Substitutions in an antibody Fv against a Chloroflexota acyltransferase

The surface that the binder covers on this acyltransferase from Chloroflexota is made of strands and neighbouring loops, including the N-terminus of the sequence shown. It mixes charged, aliphatic and aromatic side chains.

Target sequence: MARTPVYMPKFGMTMTEALIVEWHFKPGDQISAGDVLVTIETEKVNEDLEASVSGTLVELLYPADEEVPVGEIIAYIDAA

Starting Fv: VH: QVQLQESGPGLVKPSETLSLTCTVSGFSVSDYLQHWVRQAPGKGLEWLGVILNPDNTIYNTPFTSRLTISVDTSKNQFSLKLSSVTAADTAVYYCARSNLGAIAHWGQGTLVTVSS VL: EIVLTQSPDFQSVTPKEKVTITCRASQSVDDLLHWYQQKPDQSPKLLIKHASKLESGIPSRFSGSGSGTDFTLTINSLEAEDAATYYCQQTYKWPYTFGQGTKLEIK

This is the structural model for those sequences.
């Protein structure tokens, strides 16, 4: 099974990065598609990023409280 | 401070089971991925496996029939059992924790010698 | 499984010189390649994660570059204490694998 990357999304046209506010899962956890993986902060608004696939969360690449550029991979899921 | 410490017998007879325990402090074993890595004398690093959660472990291919990695969350420990050992299993065994994709925390390692 | 091949296996180097070690993956590992230093009788020590990100506490003379299949560890001005064995590791696909190691000695 190849790993499925999770990217920092772009919510607004001027957005270049976002703050990771809180991860709701940890490495090793089972994820269902639609689960809220992480809350991010964009231009003073919190947004929830949902998993697009079900599987096992195997890597978080950035901790909470870190600014991450749009388009960076922030997690990997081993898809079921 | 994050610490991992291997413990167990340093000498194991051929055909028996090698059994090691890693005791961790400064974090919960359930919050991170826990790995075992070994190194035969004068050789390179060999990844043995990882425990993703109590019901899900991944083993390196040569070890799938002989290796068991398990966790005891109540003791904050995880363990390794390698059955049917031979002299080729003589190595320094490291327990380790990965975070953010890489293995940043390693135990000091324990030498296990397989000899009659 | 993904095989990581390091070059060279061994290198004798002069202090203050620039040293380059390579790691080639048998298939793409994106940037999920990490570099470790191991001195005799010590545990491995993480130097570089995600191909190019310097681990906290590691001297800035160390740097990493590459993506996909070709990766490089650079020591920009070698110190005597850098005599060690260096390993690359991929964490892209199970099973995780290490390169065979590159031993650096100081002349």

All complexes here are modelled, and the binding outcomes are predictions drawn from them, not measurements. Binder residues are labelled VH or VL and numbered sequentially along each chain. Each mutant is built on the incumbent, the best design so far.

1. According to the structural model, VH N56V + VL D31S increases binding to the target. The starting Fv has no reliable pose, so there are no earlier contacts to compare. VH V56, in CDR-H2, now grazes target G28, while VL S31, in CDR-L1, makes no lasting contact. A less polar side chain near the glycine or the loss of a negative charge may help, but these contacts explain little. The mutant becomes the incumbent.

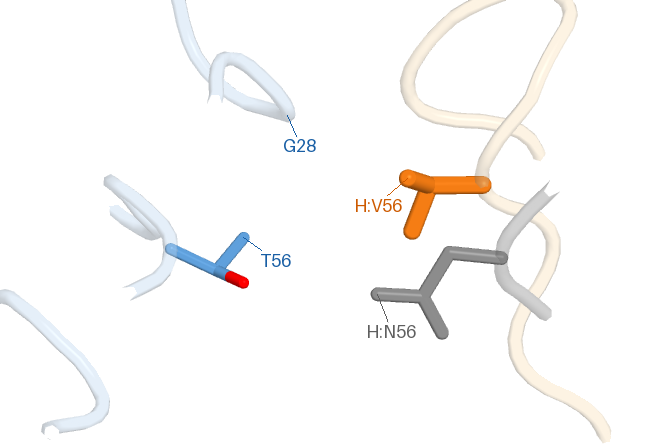
VH N56V near target G28 and T56, with the old side chain gray, the new one orange and target residues blue. Dashes in these pictures mark polar contacts in a single prediction; only those that persist from model to model count as bonds in the text.

2. Probably, VL K53L + VL Y92K leaves the Fv binding much less tightly. In the incumbent, VL K53 of CDR-L2 hydrogen-bonds to and rests against target Y62, and the backbone of VL Y92 in CDR-L3 bonds to target R3. The mutant cannot be placed reliably. Leucine lacks a side-chain donor, and a lysine near the arginine may be repelled.

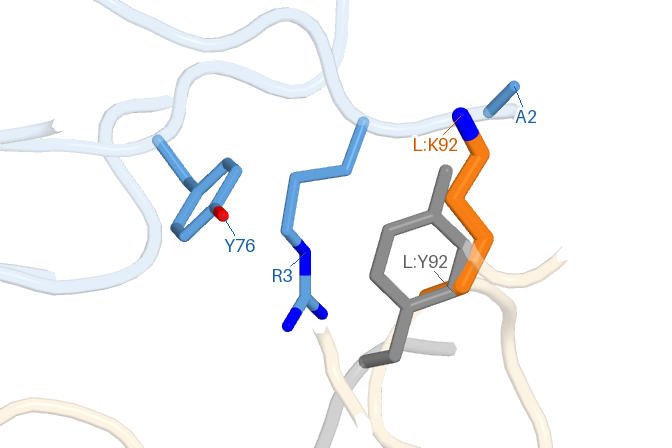
VL Y92K with target A2, R3 and Y76.

3. The VH L52D + VL D30Y mutant should bind far less tightly than the incumbent. VH L52 of CDR-H2 lies against target G28, and VL D30 of CDR-L1 hydrogen-bonds to target Y76; once they are replaced, the pose is uncertain. Aspartate may be costly to bury against glycine, and tyrosine may be too bulky to preserve the bond.

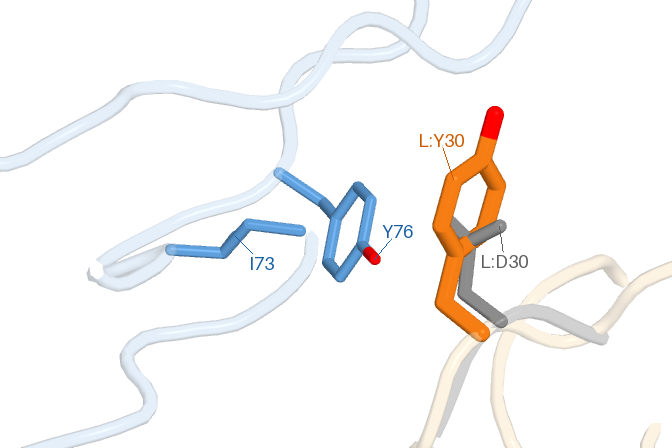
VL D30Y overlaid on the earlier pose, with target I73 and Y76.

4. With VH L100S + VL Y96I, affinity will probably fall sharply. VH L100 in CDR-H3 nestles against target L61, Y62 and P63, while VL Y96 in CDR-L3 hydrogen-bonds to target E59. No dependable complex emerges for the mutant. Serine offers less nonpolar surface and isoleucine has no hydroxyl, so either could contribute.

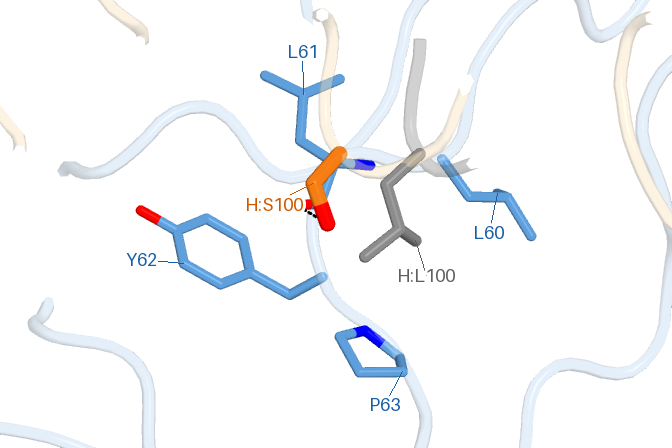
VH L100S beside target L61, Y62 and P63.

5. The model predicts that VL L32V + VL T91I greatly decreases binding. VL L32 of CDR-L1 contacts target L61 and Y76, and the backbone of VL T91 in CDR-L3 bonds to target R3. The new contacts are unresolved, but valine may fall short of its partners, and isoleucine may displace the bonding backbone.

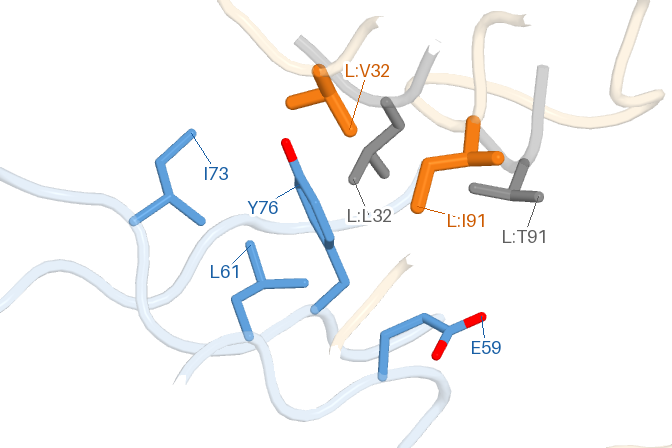
VL L32V + VL T91I with target E59, L61, I73 and Y76.

6. VH V56G + VL Y92S + VL Y96I probably leaves binding much weaker. The original residues supply, respectively, a light touch on target G28, a backbone bond to target R3 and a hydrogen bond to target E59. The mutant has no trustworthy pose. VL Y96I also appears in mutant 4, which casts suspicion on it without isolating it.

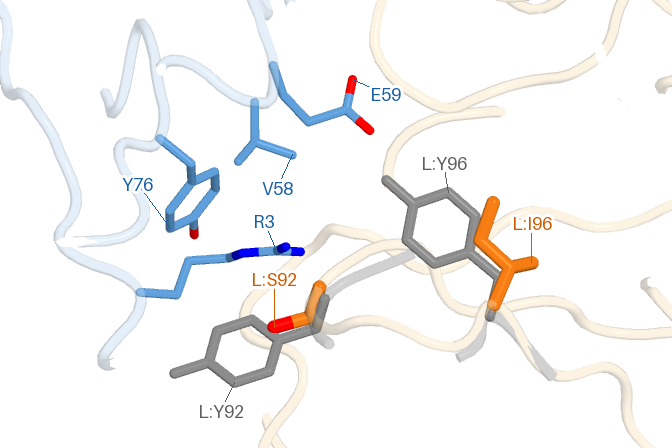
VL Y92S + VL Y96I overlaid on the earlier pose, with target R3, V58, E59 and Y76.

7. The VH L33I + VH L52Y + VH L100G mutant should bind less tightly than the incumbent. VH L33 of CDR-H1 sits against target P27, VH L52 against target G28, and VH L100 against target L61, Y62 and P63. Placement becomes uncertain when all three change. Altered branching, added bulk or the missing side chain could each spoil the fit.

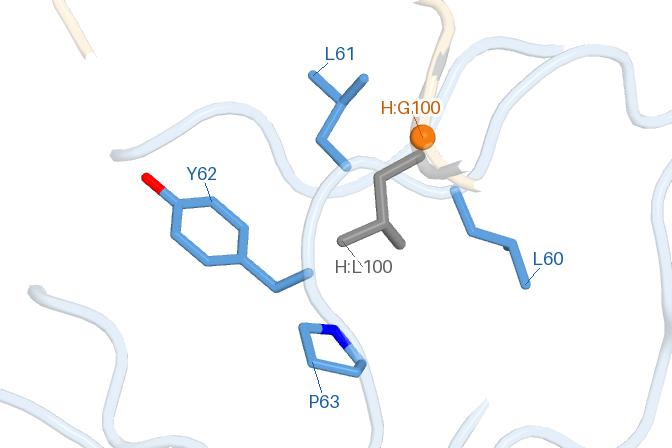
VH L100G overlaid on the earlier pose, with target L61, Y62 and P63.

8. With VH L100K + VL Y92D + VL K93E, affinity will probably drop steeply. Beforehand, VH L100 covers target L61 to P63, VL Y92 bonds through its backbone to target R3, and VL K93 brushes that arginine. Acidic residues might seem to suit it, yet the mutant finds no convincing pose. Adjacent carboxylates may unsettle CDR-L3, though their effect cannot be separated from the lysine's.

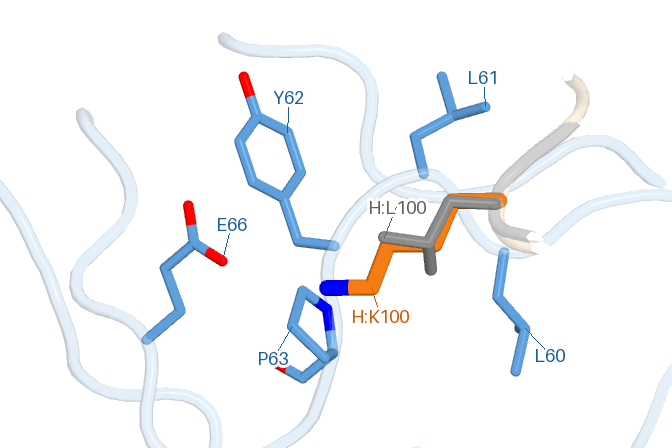
VH L100K overlaid on the earlier pose, with target L61, Y62, P63 and E66.

9. According to the model, VH Q34M + VH L100G greatly increases binding. VH position 34, in CDR-H1, has no persistent target contact before or after. VH G100 gives up the leucine's packing and bonds through its backbone to target E59, while VH G101 loses its own such bond. The pose shifts: VH L33 moves from target P27 to E59, VH L52 picks up target P27, and VH N53 trades a bond to the target G28 backbone for contact with target K26. Glycine may let CDR-H3 settle differently, but it also occurs in mutant 7, so its companions evidently matter, and methionine may act within the Fv. Both substitutions carry forward.

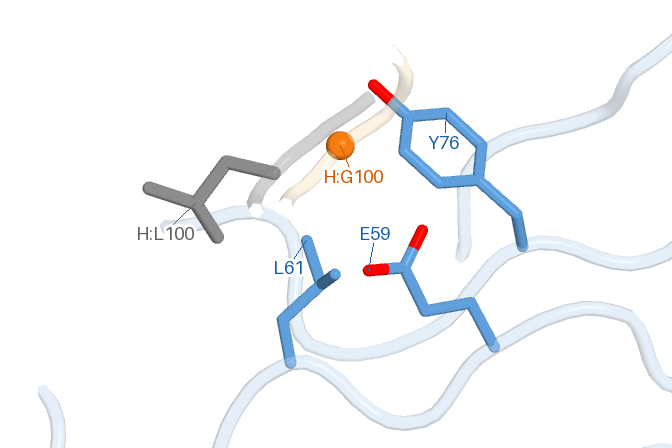
VH L100G with target E59, L61 and Y76, the old binder overlaid on the new pose.

10. Probably, VH M34R + VH S98F + VL S31K leaves the Fv binding less tightly. In CDR-H3, VH F98 presses against target E59, which serine only skims, and the other two positions stay without steady contact. VH G101 regains its bond to target E59, VL L32 gains target Y76, and VL Y92 shifts its packing from target A2 to R3. These contacts do not explain the decline; arginine may be poorly accommodated within VH, or a phenyl ring may suit the carboxylate badly.

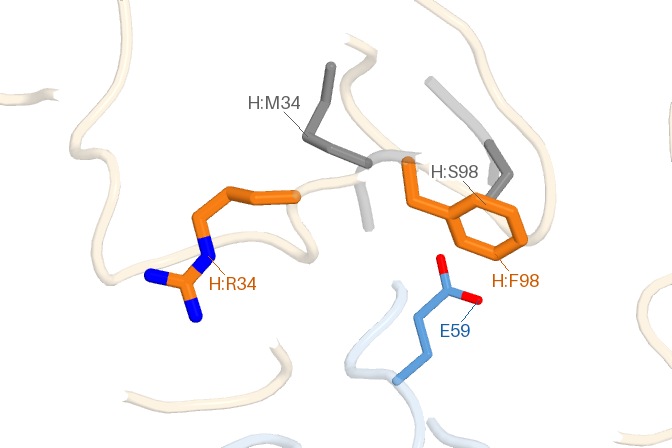
VH S98F + VH M34R with target E59.

11. The VH L52F + VL K93S mutant should bind much more weakly than the incumbent. VH L52 fits against target P27 and G28, whereas VL K93 only just reaches target M1. The mutant's binding mode is unclear. Phenylalanine may crowd a spot that suits leucine, although the serine could also matter.

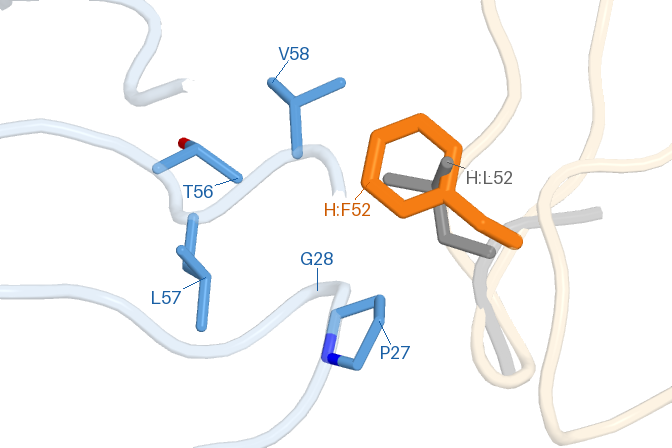
VH L52F with target P27, G28 and V58.

12. With VL L32K + VL Y92I + VL Y96F, affinity is expected to decrease greatly. In the incumbent, VL L32 leans on target R3, VL Y92 meets target A2, and VL Y96 now hydrogen-bonds to target R3. No reliable pose remains. Placing a positive charge beside the arginine while removing its hydroxyl partner is a plausible cause.

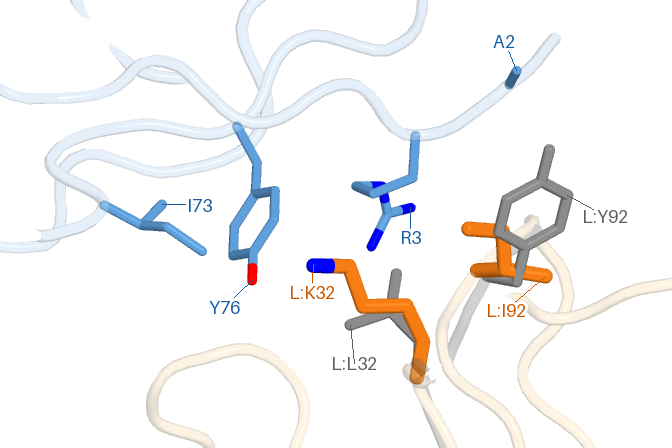
VL L32K + VL Y92I overlaid on the earlier pose, with target A2, R3 and Y76.

13. In the model, VH L33N + VL T91Q strongly decreases binding. VH L33 rests on target E59 and the VL T91 backbone bonds to target R3, but their replacements cannot be located with confidence. Asparagine may sacrifice nonpolar packing, and the longer glutamine may distort CDR-L3.

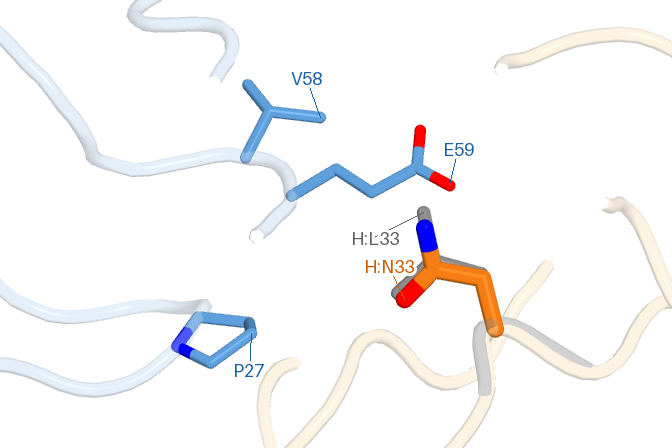
VH L33N overlaid on the earlier pose, with target P27, V58 and E59.

14. VH V56R + VH N99A probably leaves the Fv binding far less tightly. VH V56 now sits against target G28, and VH N99 of CDR-H3 lightly touches target E59 and L61. The mutant's pose is unresolved. Arginine may be too large for the valine's place, or alanine may alter the loop's shape.

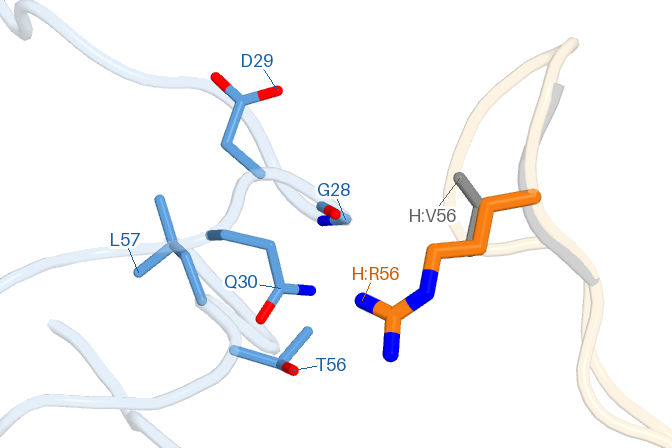
VH V56R overlaid on the earlier pose, with target G28, D29 and T56.

15. The VH S98Q + VH N99G + VH G100K mutant should bind more tightly than the incumbent. VH Q98 turns a glancing contact with target E59 into packing and a hydrogen bond, while VH G99 still only grazes that residue. VH K100 keeps the backbone bond to target E59 and adds packing on target L61 and Y62. VH G101 again bonds to target E59, VH L33 moves from target E59 to P27 and V58, and VH N53 leaves target K26. Glutamine's amide plausibly suits the carboxylate, and lysine's methylenes may serve much as leucine once did. Lysine here also occurs in mutant 8, so the gain belongs to the combination, which becomes the incumbent.

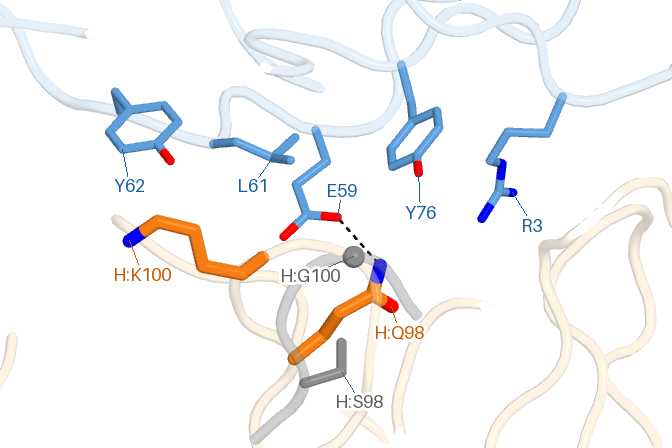
VH G100K + VH S98Q with target E59, L61 and Y62.

16. With VH Q98D + VH G101A + VL K93F, affinity will probably fall a long way. VH Q98 and the VH G101 backbone both bond to target E59, and VL K93 lies along target M1 and A2. The mutant yields no credible placement. Aspartate likely repels the glutamate, alanine may strain the loop, and phenylalanine may fit the N-terminus poorly.

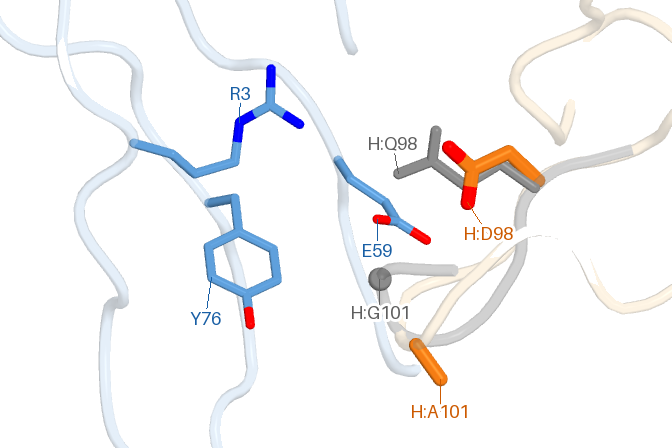
VH Q98D + VH G101A overlaid on the earlier pose, with target R3, E59 and Y76.

The best design is mutant 15, predicted to bind far more tightly than the start, with a confidently modelled interface. It carries VH Q34M + VH N56V + VH S98Q + VH N99G + VH L100K + VL D31S.

Final Fv: VH: QVQLQESGPGLVKPSETLSLTCTVSGFSVSDYLMHWVRQAPGKGLEWLGVILNPDVTIYNTPFTSRLTISVDTSKNQFSLKLSSVTAADTAVYYCARQGKGAIAHWGQGTLVTVSS VL: EIVLTQSPDFQSVTPKEKVTITCRASQSVDSLLHWYQQKPDQSPKLLIKHASKLESGIPSRFSGSGSGTDFTLTINSLEAEDAATYYCQQTYKWPYTFGQGTKLEIK

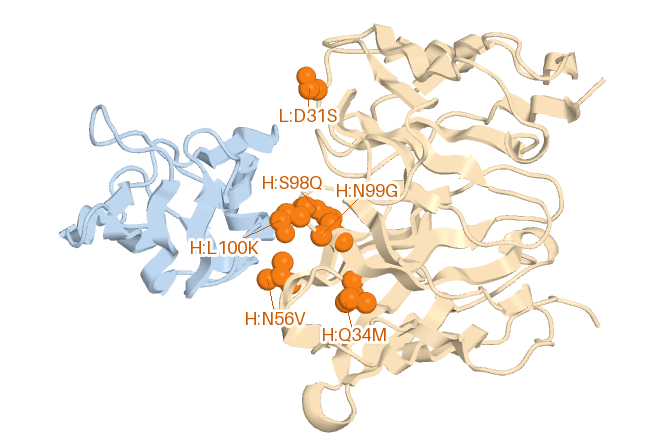
The final complex, with the target pale blue, the binder pale orange and side chains that differ from the start as orange spheres.

The predictions favor a CDR-H3 that offers hydrogen bonds to target E59, from a neutral donor at VH Q98 and the backbones of VH K100 and G101, with a long side chain at VH 100 lying across target L61 and Y62. Alongside, leucines at VH 33 and 52 cover target P27, V58 and G28, and the polar VH N53 bonds to the target P27 backbone.

In VL, they favor keeping CDR-L3 intact. Target R3 is held by the backbones of VL T91 and Y92 and by the aromatic VL W94 and Y96. VL W94 also bonds to target D78, and VL K93 covers target M1 and A2. The aliphatic VL L32 meets target R3 and Y76, and VL H50 bonds to that tyrosine.

Because substitutions always come in groups, individual cautions are inferences. The predictions argue against acid near target E59, positive charge at VL 32 or 92, loss of the VL Y96 hydroxyl, larger residues at VL 91, and charged or aromatic residues at VH 52.